# Refining a minibinder against Cas2

The starting design is an 85-residue helical minibinder that lays its third and fourth helices across the β-strands of its target, the CRISPR-associated endoribonuclease Cas2 from Desulfovibrionaceae. All structures and binding outcomes here are computed, and none has been tested experimentally.

Target sequence: MRQTYLIVYDIRDPVRLRRLAKIAEDYGLRMQKSVFQAELEDAELWQMKRRMLGIIDPEEDGIKIFRLCEACEAKRTGAGIGKPELPDRAWHVF

Starting design: ESLRERLEEALEANAGNPDKAIEAFVSVLEGSDGASAAQKSFLKSVLNQVSQFKGSMSINDFKELLLALFDVAAKEFSDEEFRSQ

Here is the predicted structure of the unmutated complex.
Amino acid sequence: MRQTYLIVYDIRDPVRLRRLAKIAEDYGLRMQKSVFQAELEDAELWQMKRRMLGIIDPEEDGIKIFRLCEACEAKRTGAGIGKPELPDRAWHVF
Amino acid sequence: ESLRERLEEALEANAGNPDKAIEAFVSVLEGSDGASAAQKSFLKSVLNQVSQFKGSMSINDFKELLLALFDVAAKEFSDEEFRSQ
Repeated sequence: MRQTYLIVYDIRDPVRLRRLAKIAEDYGLRMQKSVFQAELEDAELWQMKRRMLGIIDPEEDGIKIFRLCEACEAKRTGAGIGKPELPDRAWHVF
Repeated sequence: ESLRERLEEALEANAGNPDKAIEAFVSVLEGSDGASAAQKSFLKSVLNQVSQFKGSMSINDFKELLLALFDVAAKEFSDEEFRSQ
């Protein structure tokens, strides 16, 4: 199932930044500096994550991926009083 | 208290209403001398682009998105080596 994601990254090193941007371009379209939008199947998402993790320095860099989903908003507003909130769909690396 | 902390607090105070959260974020940003004109311009531009998605993600995710964009602005416009990206 294909879903839409926003990918936001904060990469300290210019060489790693360029390499990460090239990976992001394989999967989606740039919206702004360090901000991409991509429509991905689960396998493509995991492949992109693995490639990005191979580039970053976890002590300096961060990546956040946000899933766009209208159903997430509907479930959150439809829950009764006291029900747990729906899990966030964001994925991030320090 | 840092600008990032003030922005985060403003978003948390308005967690029930994405439009009010955006307004509070912009208000804190514009009232601060801790962000350059370039950083403010970038954030306002990208906020316009992503505001269409406020109904397509949880309010917690939207809050995290706005803070992530602030972090990008804080780095990208304070370091000339990163401007070309």

Binder helix 3 covers target M31 and Q32, and its F53 rests against target L6 and L68. The following loop meets target C69, while helix 4 runs past target F66 and V8 toward D10.

## Candidate 1

The replacements are D61→N and E76→R. Binder D61 hydrogen-bonds to the target's R89 backbone beside the similarly charged D88, and binder E76 hydrogen-bonds to target S34. Carrying both, the binder is predicted to bind much like the starting design, which is retained.

N61 keeps the backbone bond without the charge, but R76 approaches target K33. One repulsion may simply replace another.

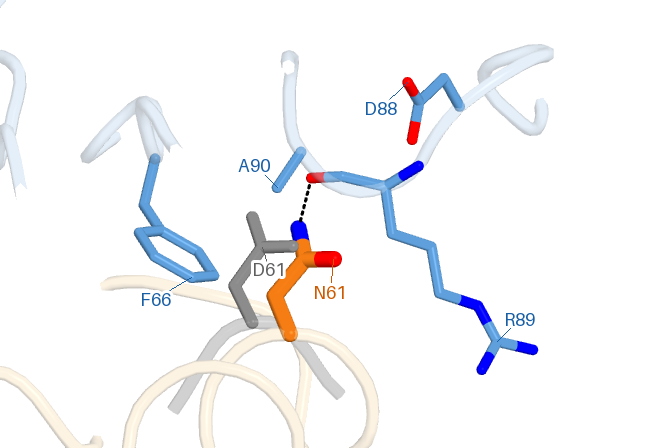
D61→N near target F66, D88, R89 and A90, with the old side chain gray, the new one orange and target residues blue. Only one of the repeated predictions is pictured each time, with dashes for its possible hydrogen bonds; some don't hold up in repeat predictions, and the text doesn't count them.

## Candidate 2

K75→A changes a lysine touching target D10 and I11, and E76→L changes the partner of target S34. With these replacements, the modelled association seems to improve, and both are carried forward.

A75 only grazes target D10 and R12, while L76 lies against target K33. Leucine may suit that lysine's hydrocarbon stem, and alanine removes a positive charge near R12.

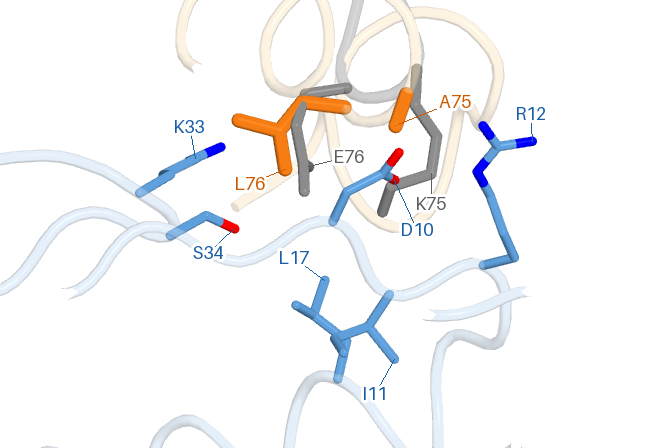
K75→A and E76→L near target D10, I11, R12, K33 and S34.

## Candidate 3

F42→L and Q49→L alter two neighbors of target Q32; binder Q49 hydrogen-bonds to it and to the target's M31 backbone. With both in place, predicted binding is far weaker than for the best design so far.

No reliable bound arrangement emerges. Losing the aromatic ring at 42 may leave Q32 poorly covered, although neither replacement is isolated.

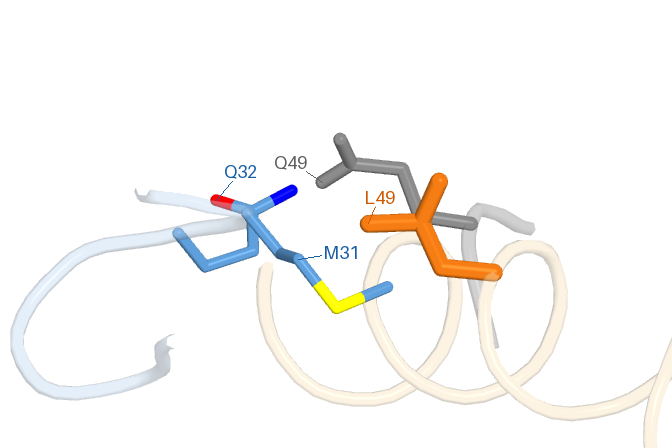
Q49→L beside target M31 and Q32.

## Candidate 4

This candidate combines S56→Y, M57→K, L65→V and A68→M. Binder S56 shares a backbone hydrogen bond with target C69, binder L65 touches target L6 and F66, and the other two make glancing contacts. The binder is predicted to greatly underperform the best design so far.

Its placement is uncertain, so contacts cannot identify the cause.

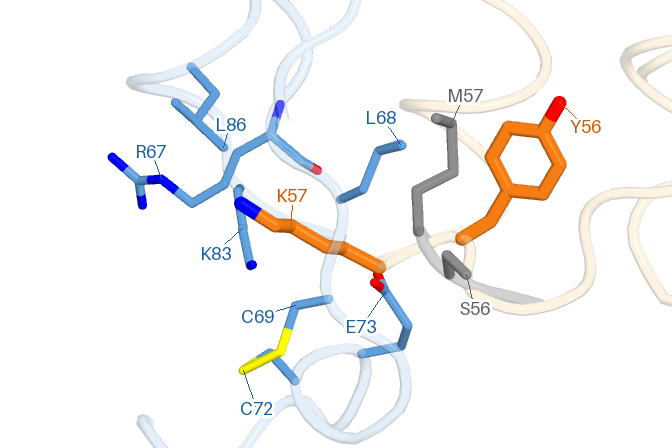
Overlay of S56→Y and M57→K near target R67, L68, C69 and E73.

## Candidate 5

Q49→L changes the hydrogen-bonding partner of target M31 and Q32, and S56→Q changes the loop residue against target L68 and C69. Relative to the best design so far, the pair strengthens the predicted association and is kept.

L49 rests on target M31, while Q56 keeps the backbone bond and adds packing against target C69. These contacts plausibly outweigh the lost hydrogen bonds. Tolerance of L49 here also casts suspicion on F42→L in candidate 3.

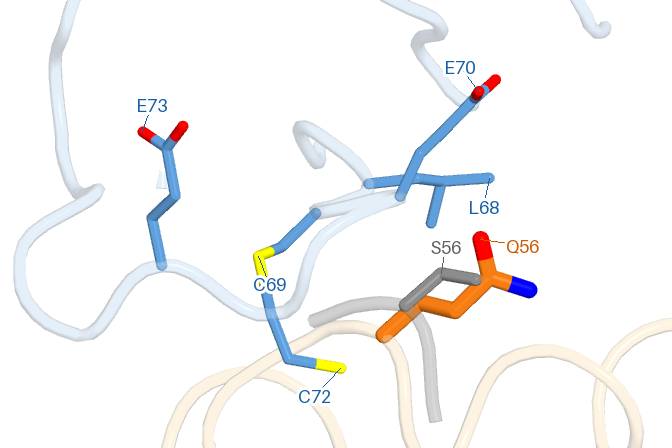
S56→Q beside target L68, C69 and E70.

## Candidate 6

The replacements are V46→N, A75→H, F82→K and R83→M. Binder V46 and F82 touch target Q32 and P14, respectively; the other two barely reach Cas2. Carrying all four, the binder is predicted to bind more weakly than the best design so far.

H75 gains a hydrogen bond to target D10, but the P14 contact disappears and binder L69 leaves target V8. Lost nonpolar packing may cost more than the bond returns.

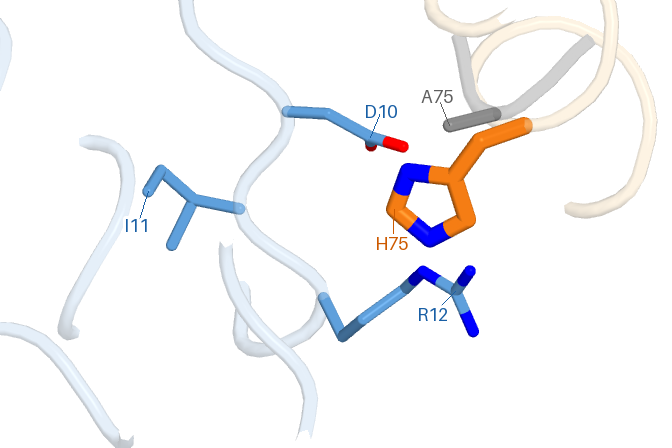
A75→H beside target D10, I11 and R12.

## Candidate 7

L49→M, L65→V, D71→Y and F82→Y alter contacts with target M31, F66, D10 (a faint one) and P14, respectively. With these replacements, the modelled association deteriorates sharply.

No dependable placement is found. Candidate 4 also contains L65→V, which makes that shortening suspect without proving it responsible.

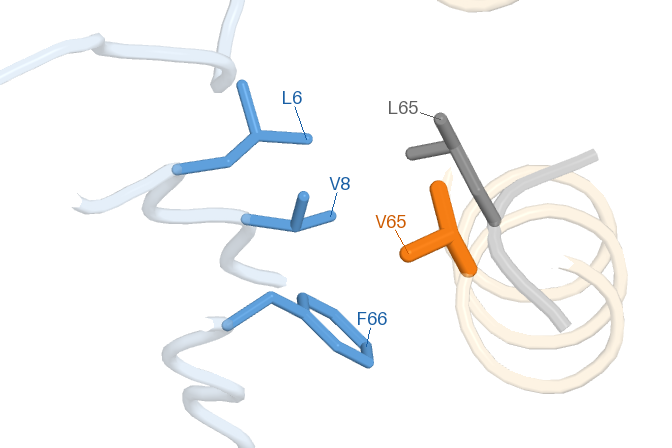
L65→V near target L6, V8 and F66.

## Candidate 8

V46→I enlarges a residue against target Q32, and R83→Y replaces one that brushes target L17. With both in place, computed binding is weaker than for the best design so far.

I46 still meets Q32, and Y83 settles against L17, so the contacts do not explain the decline.

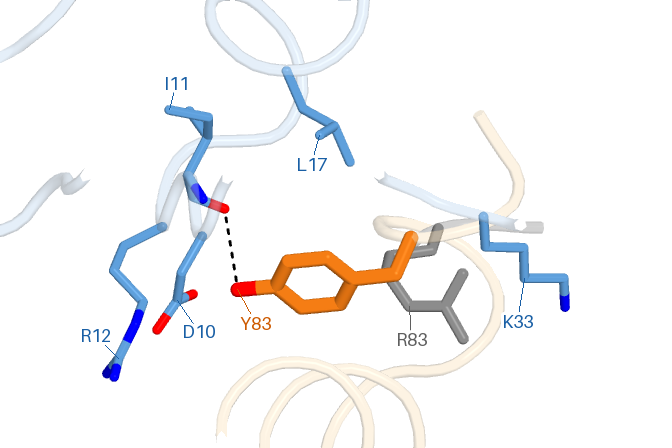
R83→Y near target R12, L17 and K33.

## Candidate 9

This candidate combines A38→K, F42→W, V72→A and R83→S. Binder F42 touches target Q32 and binder V72 touches target S34; the others make little or no contact. The binder is predicted to outbind the best design so far, and all four are carried forward.

W42 spans target Q32 and V35. A72 makes only light contact, but binder A68 now meets target V8 and K64, and binder D71 meets target D10. The larger ring may add coverage while alanine lets helix 4 settle closer. K38 and S83 make no lasting contact.

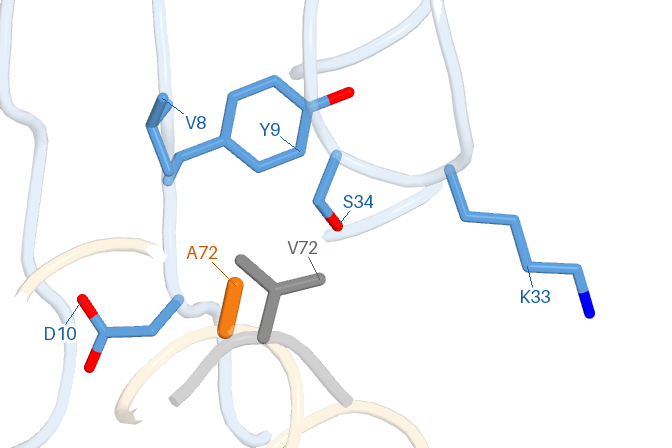
V72→A near target V8, Y9, D10 and S34.

## Candidate 10

S45→T changes a residue skimming target Q32, and S83→Y changes one without a steady partner. Relative to the best design so far, the pair leaves the predicted association essentially unaltered and is not adopted.

Neither side chain gains a contact, which probably explains the indifference.

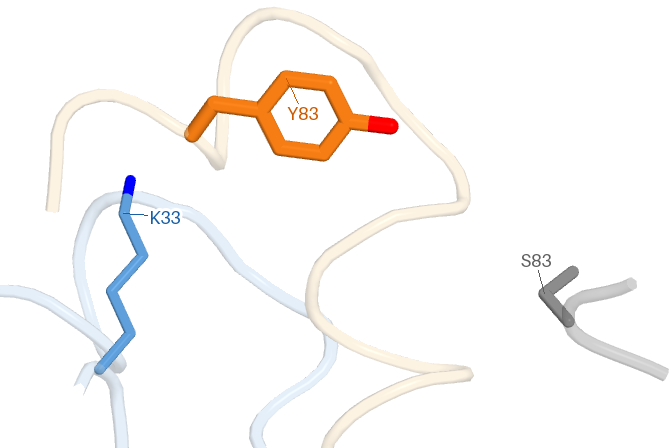
Overlay of S83→Y near target K33.

## Candidate 11

G55→D replaces a loop glycine grazing target E73, R76 and L86, while I59→V shortens a residue with no steady contact. Carrying both, the binder is expected to bind about as strongly as the best design so far, which stands.

The binder shifts, gaining contacts with target F94 but losing a hydrogen bond to target D88. These changes may cancel.

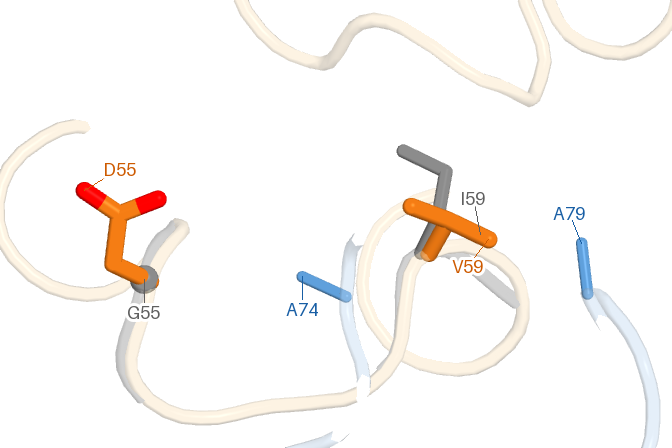
Overlay of G55→D and I59→V with target A74 and A79.

## Candidate 12

L49→F and F53→W enlarge two residues on target M31; the latter also touches target L6 and L68. With both, the modelled association deteriorates greatly.

F49 retains M31 and W53 reaches target Q37, but the binder moves, separating its W42 from target Q32. This patch may lack room for both larger side chains.

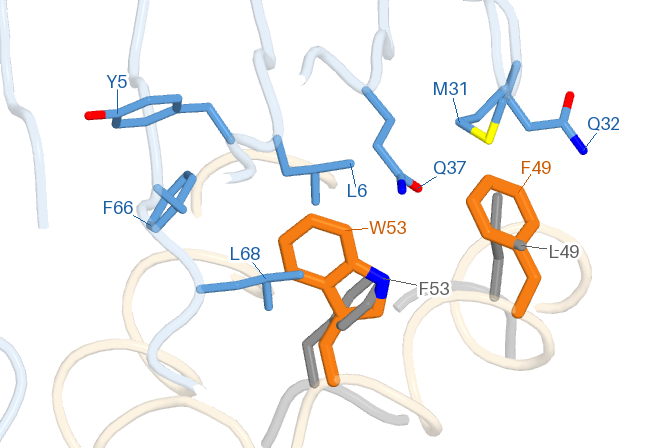
L49→F and F53→W near target L6, M31, Q37 and L68.

## Candidate 13

S58→V removes a hydroxyl from a residue hydrogen-bonded to target D88, and A75→N enlarges one now lying against target D10 and R12. With both in place, expected binding is weaker than for the best design so far.

In the shifted complex, V58 meets target R76 and N75 meets target I11 and R12. Losing the D88 bond plausibly loosens the binder's loop.

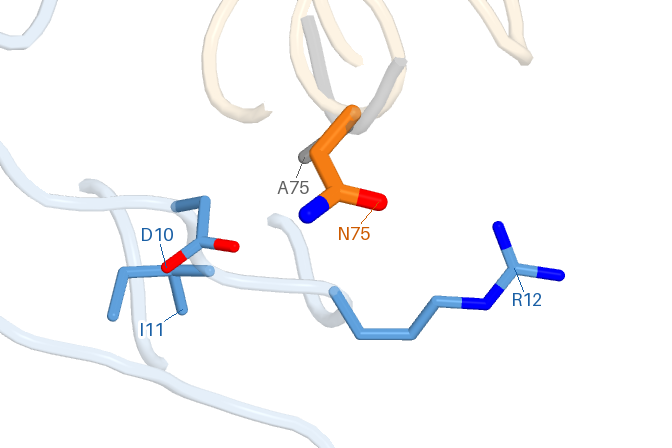
A75→N beside target D10, I11 and R12.

## Candidate 14

The replacements are I22→R, W42→F, Q56→N and S83→Y. Binder W42 covers target Q32 and V35, binder Q56 lies along target L68 to E70, and the others lack steady contacts. The binder is predicted to fall far short of the best design so far.

It cannot be placed reliably. Shrinking two interface residues could contribute, as could arginine disturbing the binder's own fold.

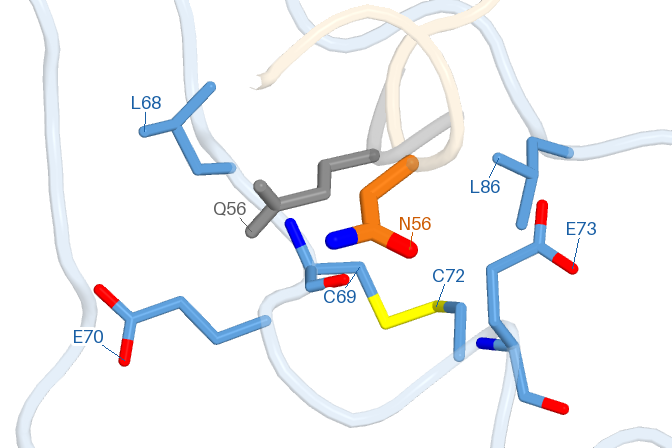
Overlay of Q56→N near target L68, C69 and E70.

## Candidate 15

D61→G alters a residue hydrogen-bonded to the backbone of target R89 and A90, and L76→M alters one against target K33. Relative to the best design so far, the pair greatly weakens the predicted association.

M76 keeps its contact, but G61 loses both bonds and the binder shifts. Aspartate's anchoring probably matters more than its repulsion from target D88, and glycine may also destabilize helix 4.

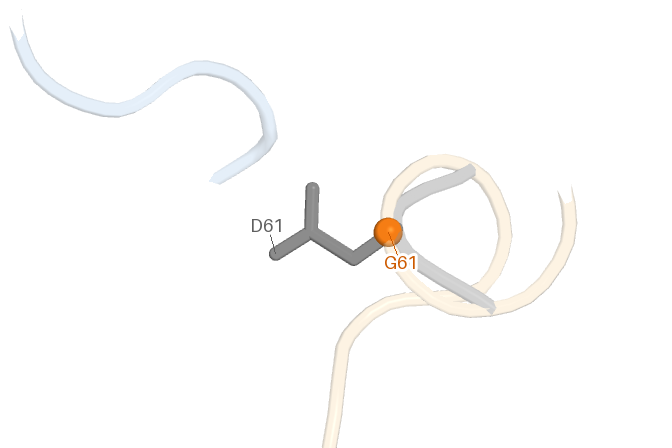
Overlay of D61→G, with no target residue near enough to draw.

## Candidate 16

A68→W enlarges an alanine against target V8, K64 and F66, and A75→R enlarges one against target D10 and R12. Carrying both, the binder is predicted to bind far more weakly than the best design so far.

W68 reaches additional residues, and R75 forms a salt bridge with D10, though close to the positive R12. The binder is displaced, losing contacts with target V35, E70 and D88. Added bulk appears to buy local contacts at the expense of overall fit.

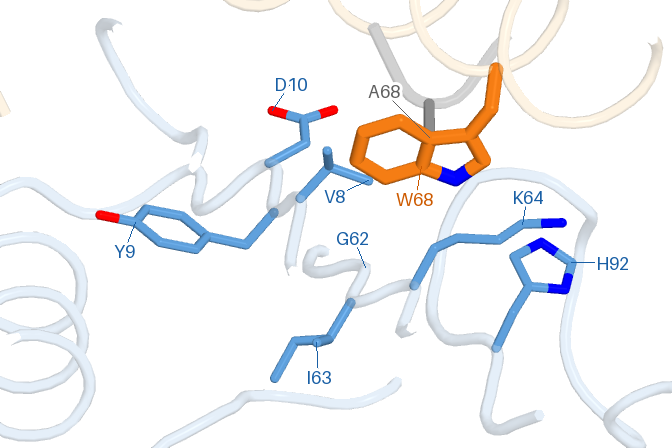
A68→W near target V8, Y9, D10, G62 and K64.

## What Cas2 wants from a binder

The overall best is candidate 9, predicted to bind far better than the start. It carries A38→K, F42→W, Q49→L, S56→Q, V72→A, K75→A, E76→L and R83→S.

Final design: ESLRERLEEALEANAGNPDKAIEAFVSVLEGSDGASAKQKSWLKSVLNLVSQFKGQMSINDFKELLLALFDAAAALFSDEEFSSQ

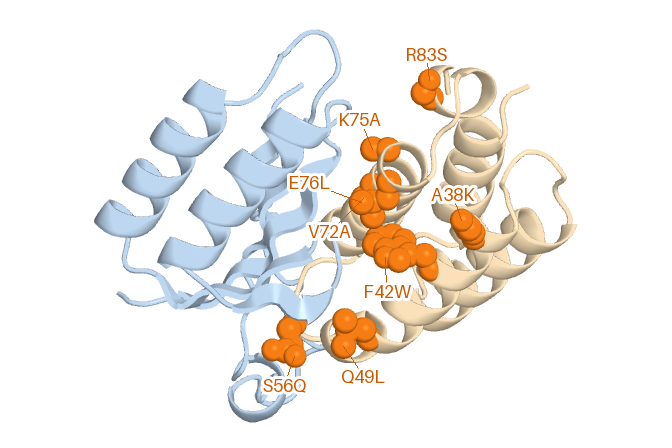
The final complex, with the target pale blue, the binder pale orange and side chains that differ from the start as orange spheres.

Because replacements come in groups, individual preferences remain inferences. On binder helix 3, the predictions favor tryptophan at 42 over target Q32 and V35, with valine at 46, leucine at 49 and phenylalanine at 53 extending coverage toward target M31 and L68. They favor polar residues around the binder's loop: glutamine at 56 beside target C69, serine at 58 bonding to target D88, and aspartate or perhaps asparagine at 61 reaching the target backbone.

On helix 4, they favor leucines at 65, 69 and 76 against target F66, V8 and K33, respectively, interspersed with alanines at 68, 72 and 75. They disfavor combinations that shrink 42 or 65, put glycine at 61, or add bulk at 49 and 53 or at 68 and 75.